The starting design was a 73-residue minibinder with three helices, modelled against a methyltransferase from Pseudomonadota. All structures and binding changes described here were computed, and none was confirmed by measurement.

Target sequence: MIVDPAVRAALDTMEERWAREQREQARIPREEAYARVDEFLLPIGPETGRLIHDLIRQGGLKSILEVGSSYGYSTLWLADAARAVDGCVTSLELHAGKIAAARETLAEVGLANRVDFIAGDALASIHALTGPFDLVLIDLWKDLYIPCLDRLGGKLAAGAIIVADNMLFPPENADNAAAYRRAVRARGDMDSVLLPIGAGIEISRKHG

Starting design: MSEEEDEKLLEKIIEKLKKYKDDPDNSIVVKKLLEGFESSSSSSSGSINIYSILSAALDELRKEREKEEKKKK

Binder helix 1 lay against target E47 and R50 and the loop bearing P196 and I197. The following binder loop and helix 2 met the target strand at V193 to L195, while helix 3 and its preceding loop reached from target Q58 to D191, R205 and H207. Each step was made from, and compared with, the best design up to that point, termed the working design. Residues below belong to the binder unless assigned to the target.

## Step 1: L61->N and R62->Q

In helix 3, L61 grazed target S192, while R62 lay against target D191 and hydrogen-bonded to target H207. In this variant, the predicted interaction was preserved, and the starting design was retained. N61 hydrogen-bonded to target D191 and Q62 kept the bond to target H207, suggesting that this polar edge accepted neutral amides.

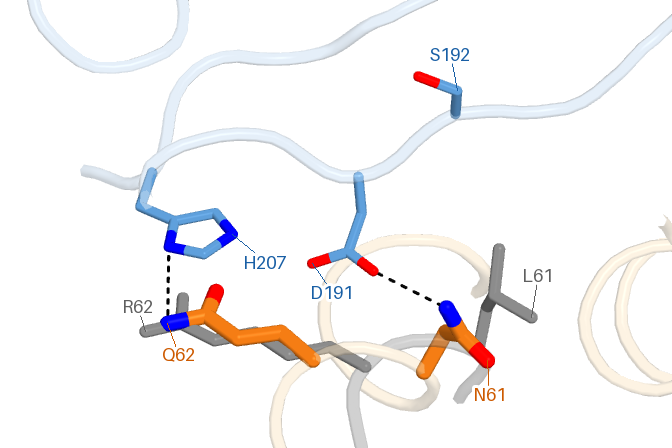
R62->Q and L61->N, with old side chains in gray, new ones in orange and target D191, S192 and H207 in blue. In every panel, a dashed line is a polar contact in that particular model; only those that persist from model to model count as bonds in the text.

## Step 2: K12->I, L33->K and R65->F

K12 in helix 1 brushed target E47, L33 in helix 2 rested on target L195, and R65 in helix 3 bonded to target D191 and the M190 backbone. When modelled, the substitutions appeared to impair binding severely and were discarded. The pose shifted, and none of the new residues held a steady contact. Placing a charge beside a leucine and removing a salt bridge could both have contributed.

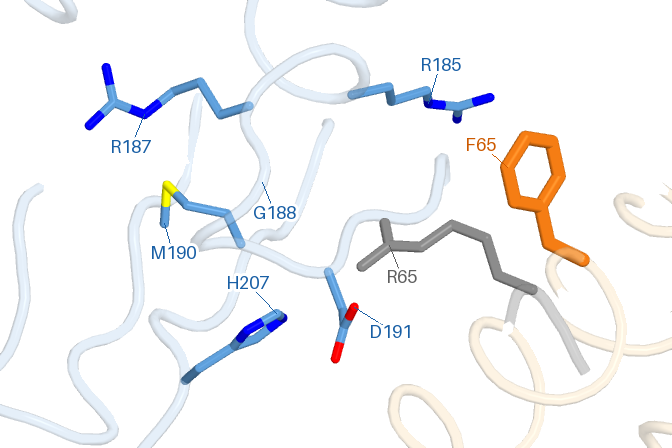
R65->F near target M190, D191 and H207.

## Step 3: D6->K and R62->L

D6 in helix 1 formed a salt bridge with target R50, and R62 contacted target D191 and H207. In this binder, the pair reduced predicted binding and was not kept. K6 lay against target I2 instead, and L62 scarcely reached the former partners of R62. Each had given up a polar interaction, so either might have been responsible.

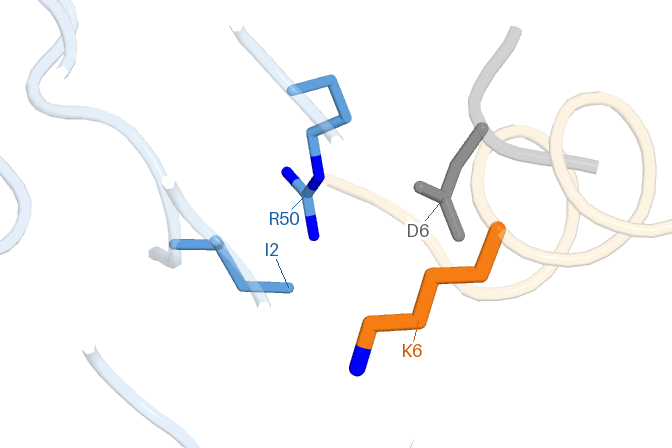
D6->K near target I2 and R50, with the old binder laid onto the new pose.

## Step 4: D25->E and L58->F

Loop residue D25 only skimmed target R185, while L58 in helix 3 sat on target D191, V193 and R205. In this variant, the predicted interaction was strengthened, and it became the working design. The longer E25 formed a salt bridge with target R185, and the F58 ring additionally covered target S192 and I203. Greater reach plausibly helped, although neither substitution could be credited alone.

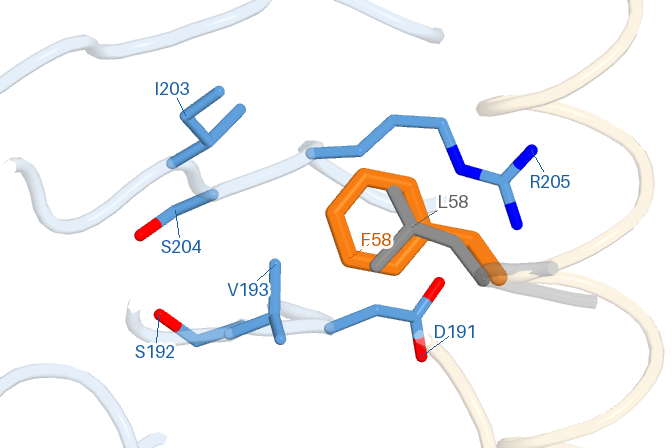
L58->F with target D191 to V193 and I203 to R205.

## Step 5: V29->Y and I50->R

V29 in helix 2 touched target V193, and I50 in helix 3 lay against target L51 and D54, its backbone bonded to target Q58. The modelled substitutions appeared to impair binding greatly and were dropped. Y29 still met target V193 and binder R50 paired with target D54, but N26 lost its hold on target L194. The bulky tyrosine may have displaced that loop, or the arginine may have sacrificed useful hydrophobic contact.

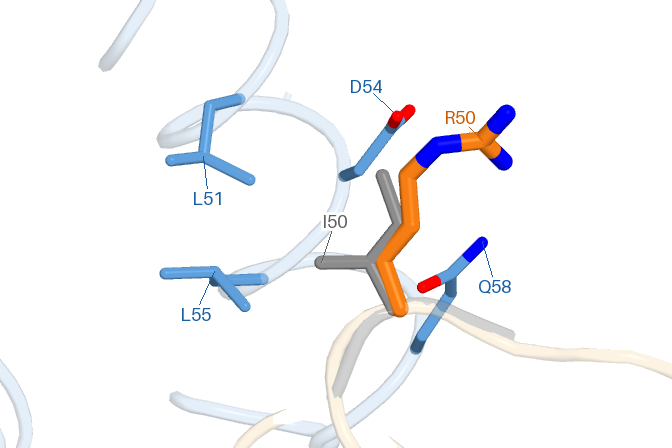
I50->R with target L51, D54, L55 and Q58.

## Step 6: D6->L and N49->L

D6 touched target I2 and paired with target R50, while loop residue N49 rested against target Q58. Together, the substitutions lowered predicted binding and were set aside. L6 kept a backbone hydrogen bond to target R50 but could not form the salt bridge, and L49 largely withdrew from target Q58. As in step 3, the result was consistent with a preference for an acid at position 6.

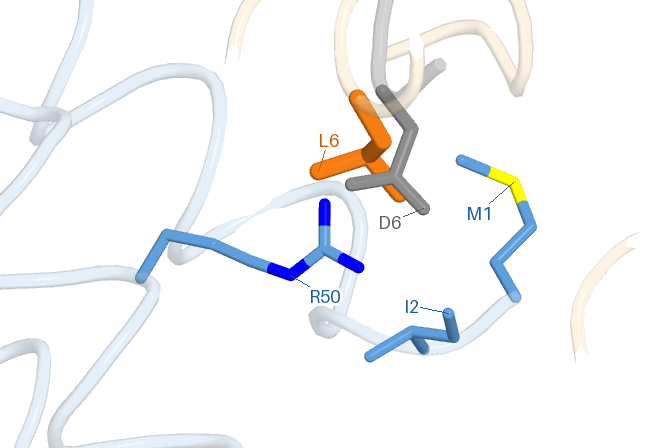
D6->L with target M1, I2 and R50.

## Step 7: I48->S and S55->N

Both original residues hydrogen-bonded through their backbones, I48 in the loop to target Q58 and S55 in helix 3 to target R205. The computed interaction was strengthened in this variant, and both substitutions were carried forward. The backbone bonds persisted, and N55 added a side-chain hydrogen bond to target R205. That bond offered a likely explanation, though a contribution from S48 was not excluded.

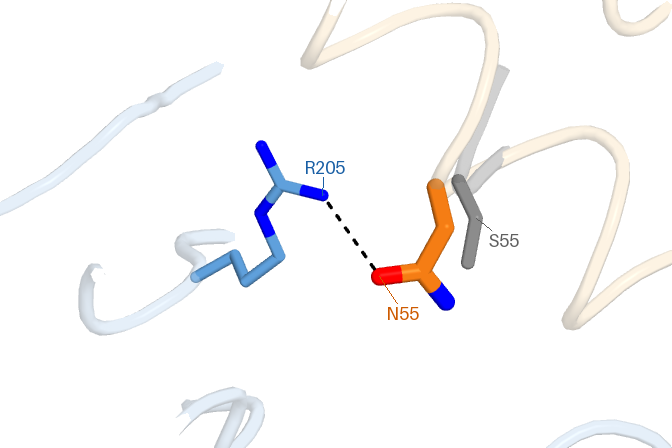
S55->N beside target R205.

## Step 8: L9->A, N26->Y and L54->K

L9 in helix 1 contacted target P46, E47 and R50, and L54 in helix 3 touched target L55. Loop residue N26 hydrogen-bonded to target R185 and the L194 backbone. In the model, the combination appeared to impair binding sharply, and it was rejected. A9 retained only target R50, Y26 lay on target L194 to P196 without those hydrogen bonds, and K54 brought a charge against target L55 and I161. Any of these could have been costly.

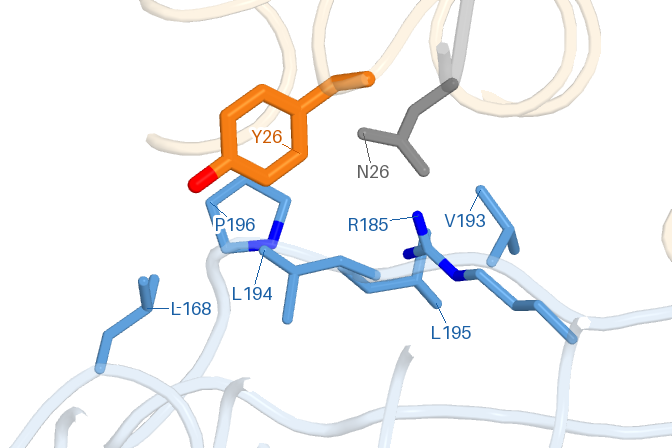
N26->Y with target L168, R185 and V193 to P196.

## Step 9: L9->Y, F37->L and R65->K

L9 lay against target P46, E47 and R50, whereas F37 in helix 2 and, by now, R65 had no stable target contact. These substitutions boosted predicted binding and entered the working design. Y9 stayed against target E47 and R50 and hydrogen-bonded to the target backbone at E47 and L51. The salt bridge from D6 to target R50, absent after step 7, also returned. Because L37 remained off the interface and K65 only grazed target M190, tyrosine was the likeliest contributor, though it was not tested alone.

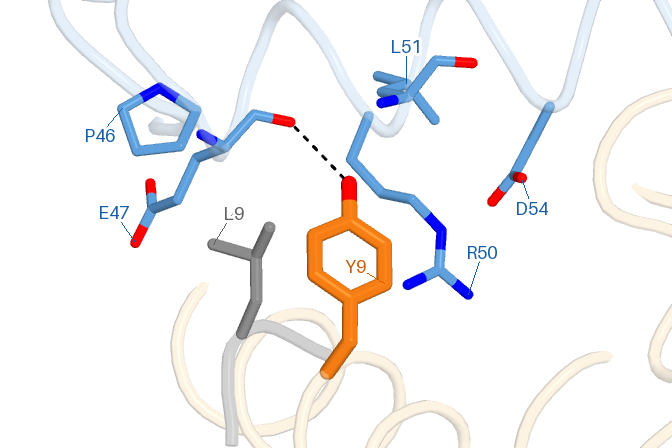
L9->Y with target P46, E47, R50, L51 and D54.

## Step 10: N26->W and I50->Y

N26 still hydrogen-bonded to target R185 and L194, and I50 contacted target L51 and Q58. In this variant, the predicted interaction was greatly weakened, so neither substitution was kept. W26 spread over target L168 and L194 to P196 but lacked the hydrogen bonds, while Y50 added contact with target D54. Taken with step 8, this suggested that aromatic surface could not replace the polar anchoring of N26.

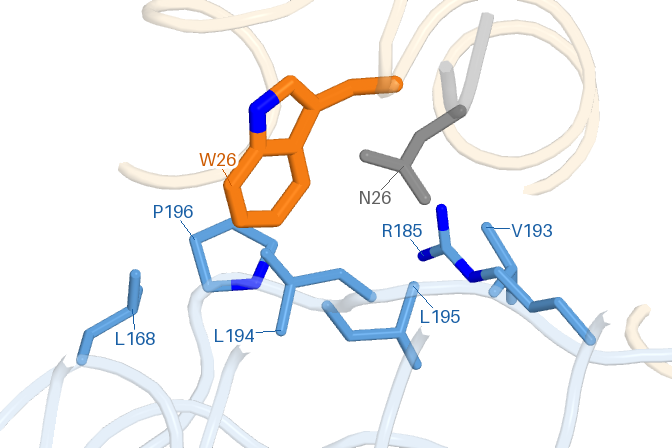
N26->W with target L168, R185 and V193 to P196.

## Step 11: S48->H and N49->H

Both loop residues met target Q58, S48 through a backbone hydrogen bond and N49 by resting against it. The modelled histidines appeared to leave binding essentially unaffected, and the working design stood. Both contacts survived, the first presumably because a backbone bond depends little on the side chain.

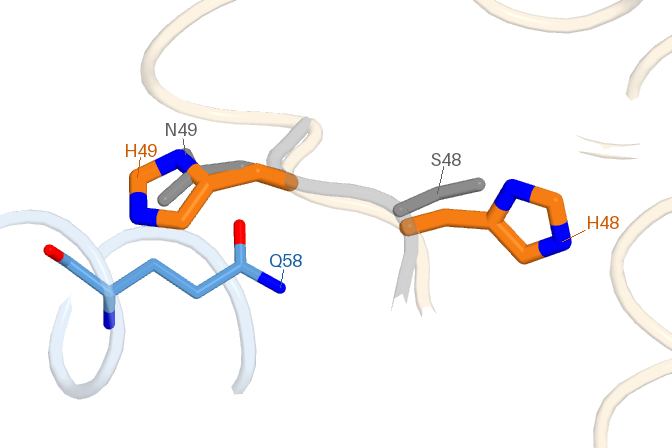
S48->H and N49->H beside target Q58.

## Step 12: K8->E, V29->L and N55->I

K8 in helix 1 had no lasting target contact, V29 touched target V193, and N55 hydrogen-bonded to target R205. In this binder, the substitutions reduced expected binding and were not adopted. E8 stayed off the interface and L29 still met target V193, but I55 lay against target R205 without hydrogen bonds. Their loss was a plausible cause, as was added bulk at position 29.

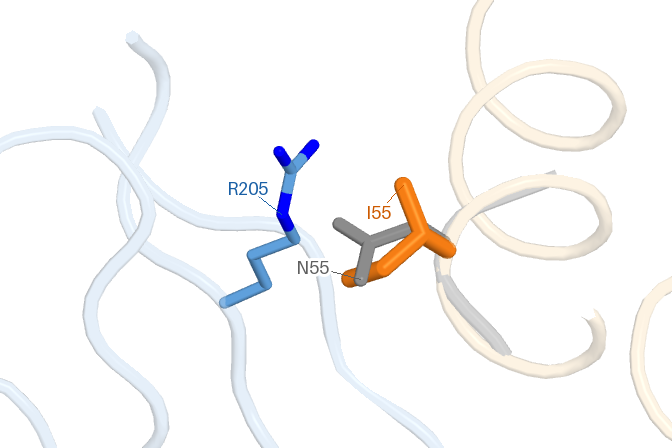
N55->I beside target R205.

## Step 13: V29->L, F58->L and R62->L

V29 met target V193, F58 covered the target strands at D191 to V193 and I203 to R205, and R62 lay on target D191 and H207. The computed interaction was much weaker in this variant, which was discarded. L29 kept its partner, but L58 retained only target D191 and R205, and L62 made little contact. L17 and L33 also left target L195, suggesting a general loosening along the strand.

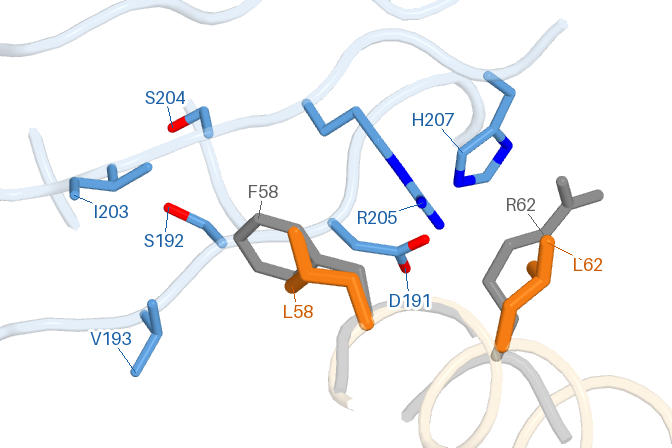
F58->L and R62->L with target D191 to V193, I203 to R205 and H207.

## Step 14: I13->Q and F58->Q

I13 in helix 1 rested on target I197, and F58 spanned the two target strands. As modelled, the glutamines appeared to impair binding severely and were rejected. Q13 only brushed target E47 and I197, while binder Q58 hydrogen-bonded to the target backbone at D191 and I203. These bonds apparently did not compensate for the nonpolar contact lost at the two sites.

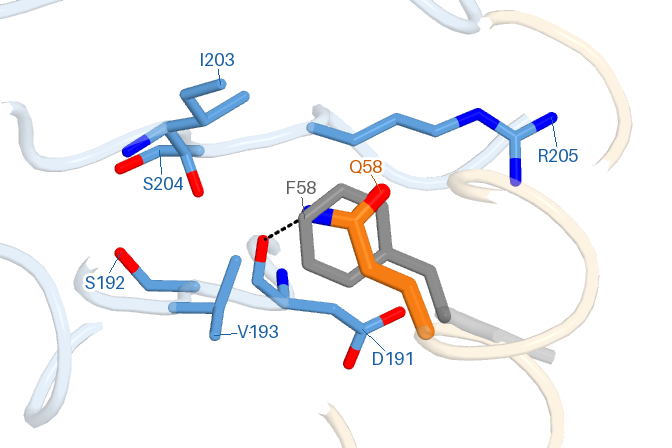
F58->Q with target D191 to V193 and I203 to R205.

## Step 15: Y9->F, F58->L and R62->K

Y9 bonded to the target backbone at E47 and L51, F58 covered the strands, and R62 touched target D191 and H207, close to the like charge of target R205. This combination did not appreciably alter predicted binding, and the working design was retained. F9 lay against target E47, R50 and L51, L58 covered less surface, and K62 kept the arginine's partners without the close positive charge. The tyrosine hydroxyl thus seemed dispensable, although opposing effects might have cancelled.

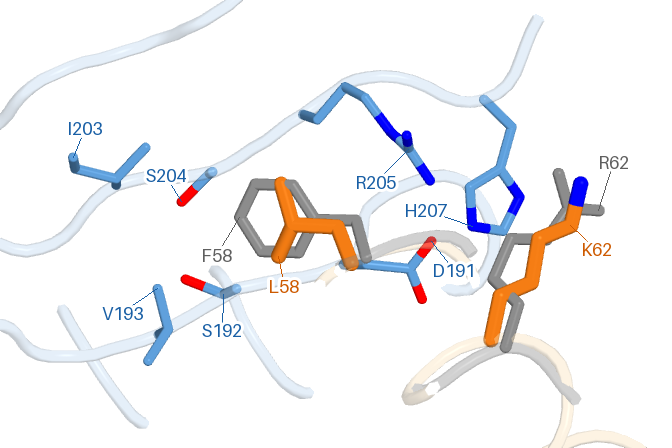
F58->L and R62->K with target D191 to V193, I203 to R205 and H207.

## Step 16: N49->K and F58->L

N49 rested against target Q58, and F58 lay across the target strands. In this variant, the predicted interaction was preserved, leaving the working design unchanged. K49 scarcely reached target Q58 and L58 kept only target D191 and R205, but L54 gained contact with target L55 and I203, perhaps in compensation. Leucine therefore seemed adequate at position 58, which cautioned against crediting F58 for step 4 or blaming its loss alone for step 13.

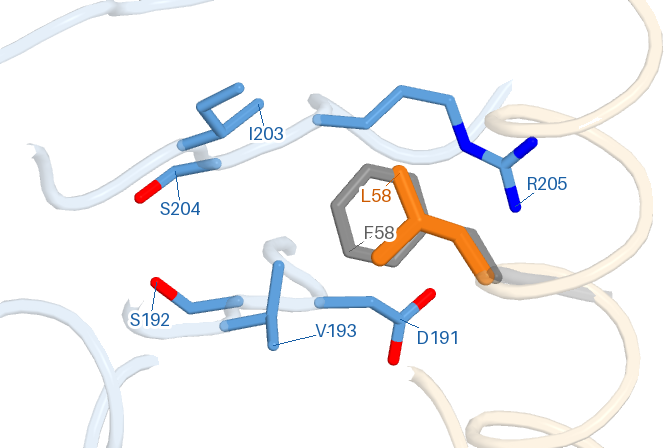
F58->L with target D191 to V193 and I203 to R205.

## Step 17: Y51->S and R62->L

Y51 in helix 3 lay against target L55, Q58, G59 and L61, and R62 against target D191 and H207. When modelled, the pair appeared to impair binding and was not kept. S51 preserved the backbone bond to target Q58 but lost target G59 and L61, and L62 again made little contact. Either loss could have mattered, although every variant containing R62->L had fared worse.

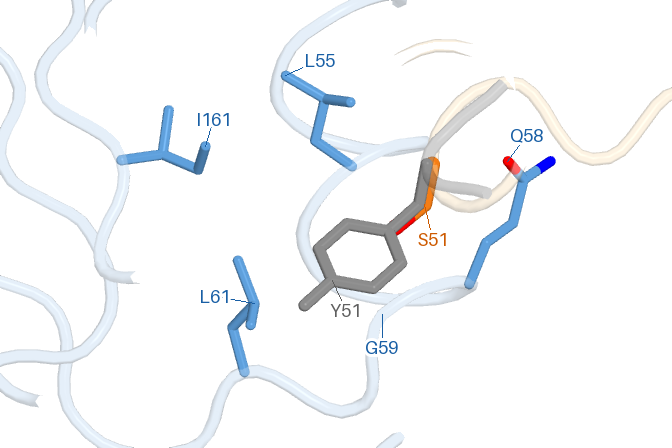
Y51->S with target L55, Q58, G59, L61 and I161.

## The final design and the target's preferences

The best design overall emerged from step 9 and carried L9->Y, D25->E, F37->L, I48->S, S55->N, L58->F and R65->K. It was predicted to bind far better than the starting design, with a confidently modelled interface.

Final design: MSEEEDEKYLEKIIEKLKKYKDDPENSIVVKKLLEGLESSSSSSSGSSNIYSILNAAFDELRKEKEKEEKKKK

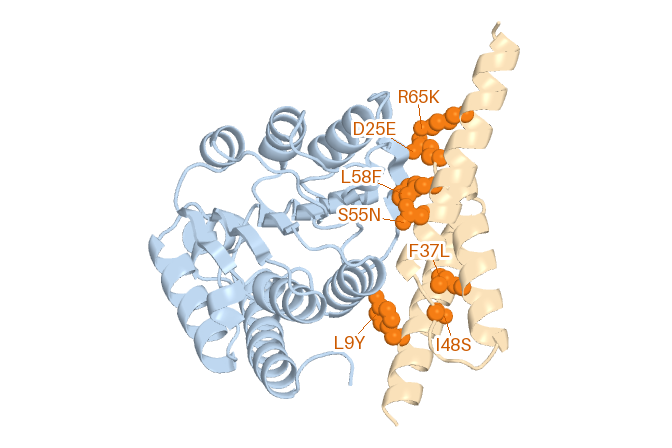
The final complex, with the target in pale blue, the binder in pale orange and side chains that differ from the start as orange spheres.

Because substitutions were always combined, preferences at single positions remained inferences. The predictions favored a nonpolar center, with I13, L17, V29 and L33 against target V193, L195 and I197, and phenylalanine or leucine at position 58. Against the target helix, they favored tyrosine or phenylalanine at position 9, isoleucine at 50 and tyrosine at 51. The preferred polar groups faced target arginines: acids at positions 6 and 25 near target R50 and R185, N55 bonded to target R205, and N26 linking target R185 with the L194 backbone.

Position 62 accepted arginine, lysine or glutamine, and positions 48 and 49 tolerated other polar residues. The predictions disfavored variants with aromatic residues at position 26, larger side chains at 29, aliphatic replacements at 6, 55 or 62, or polar and charged groups at the nonpolar positions 13, 33, 54 and 58.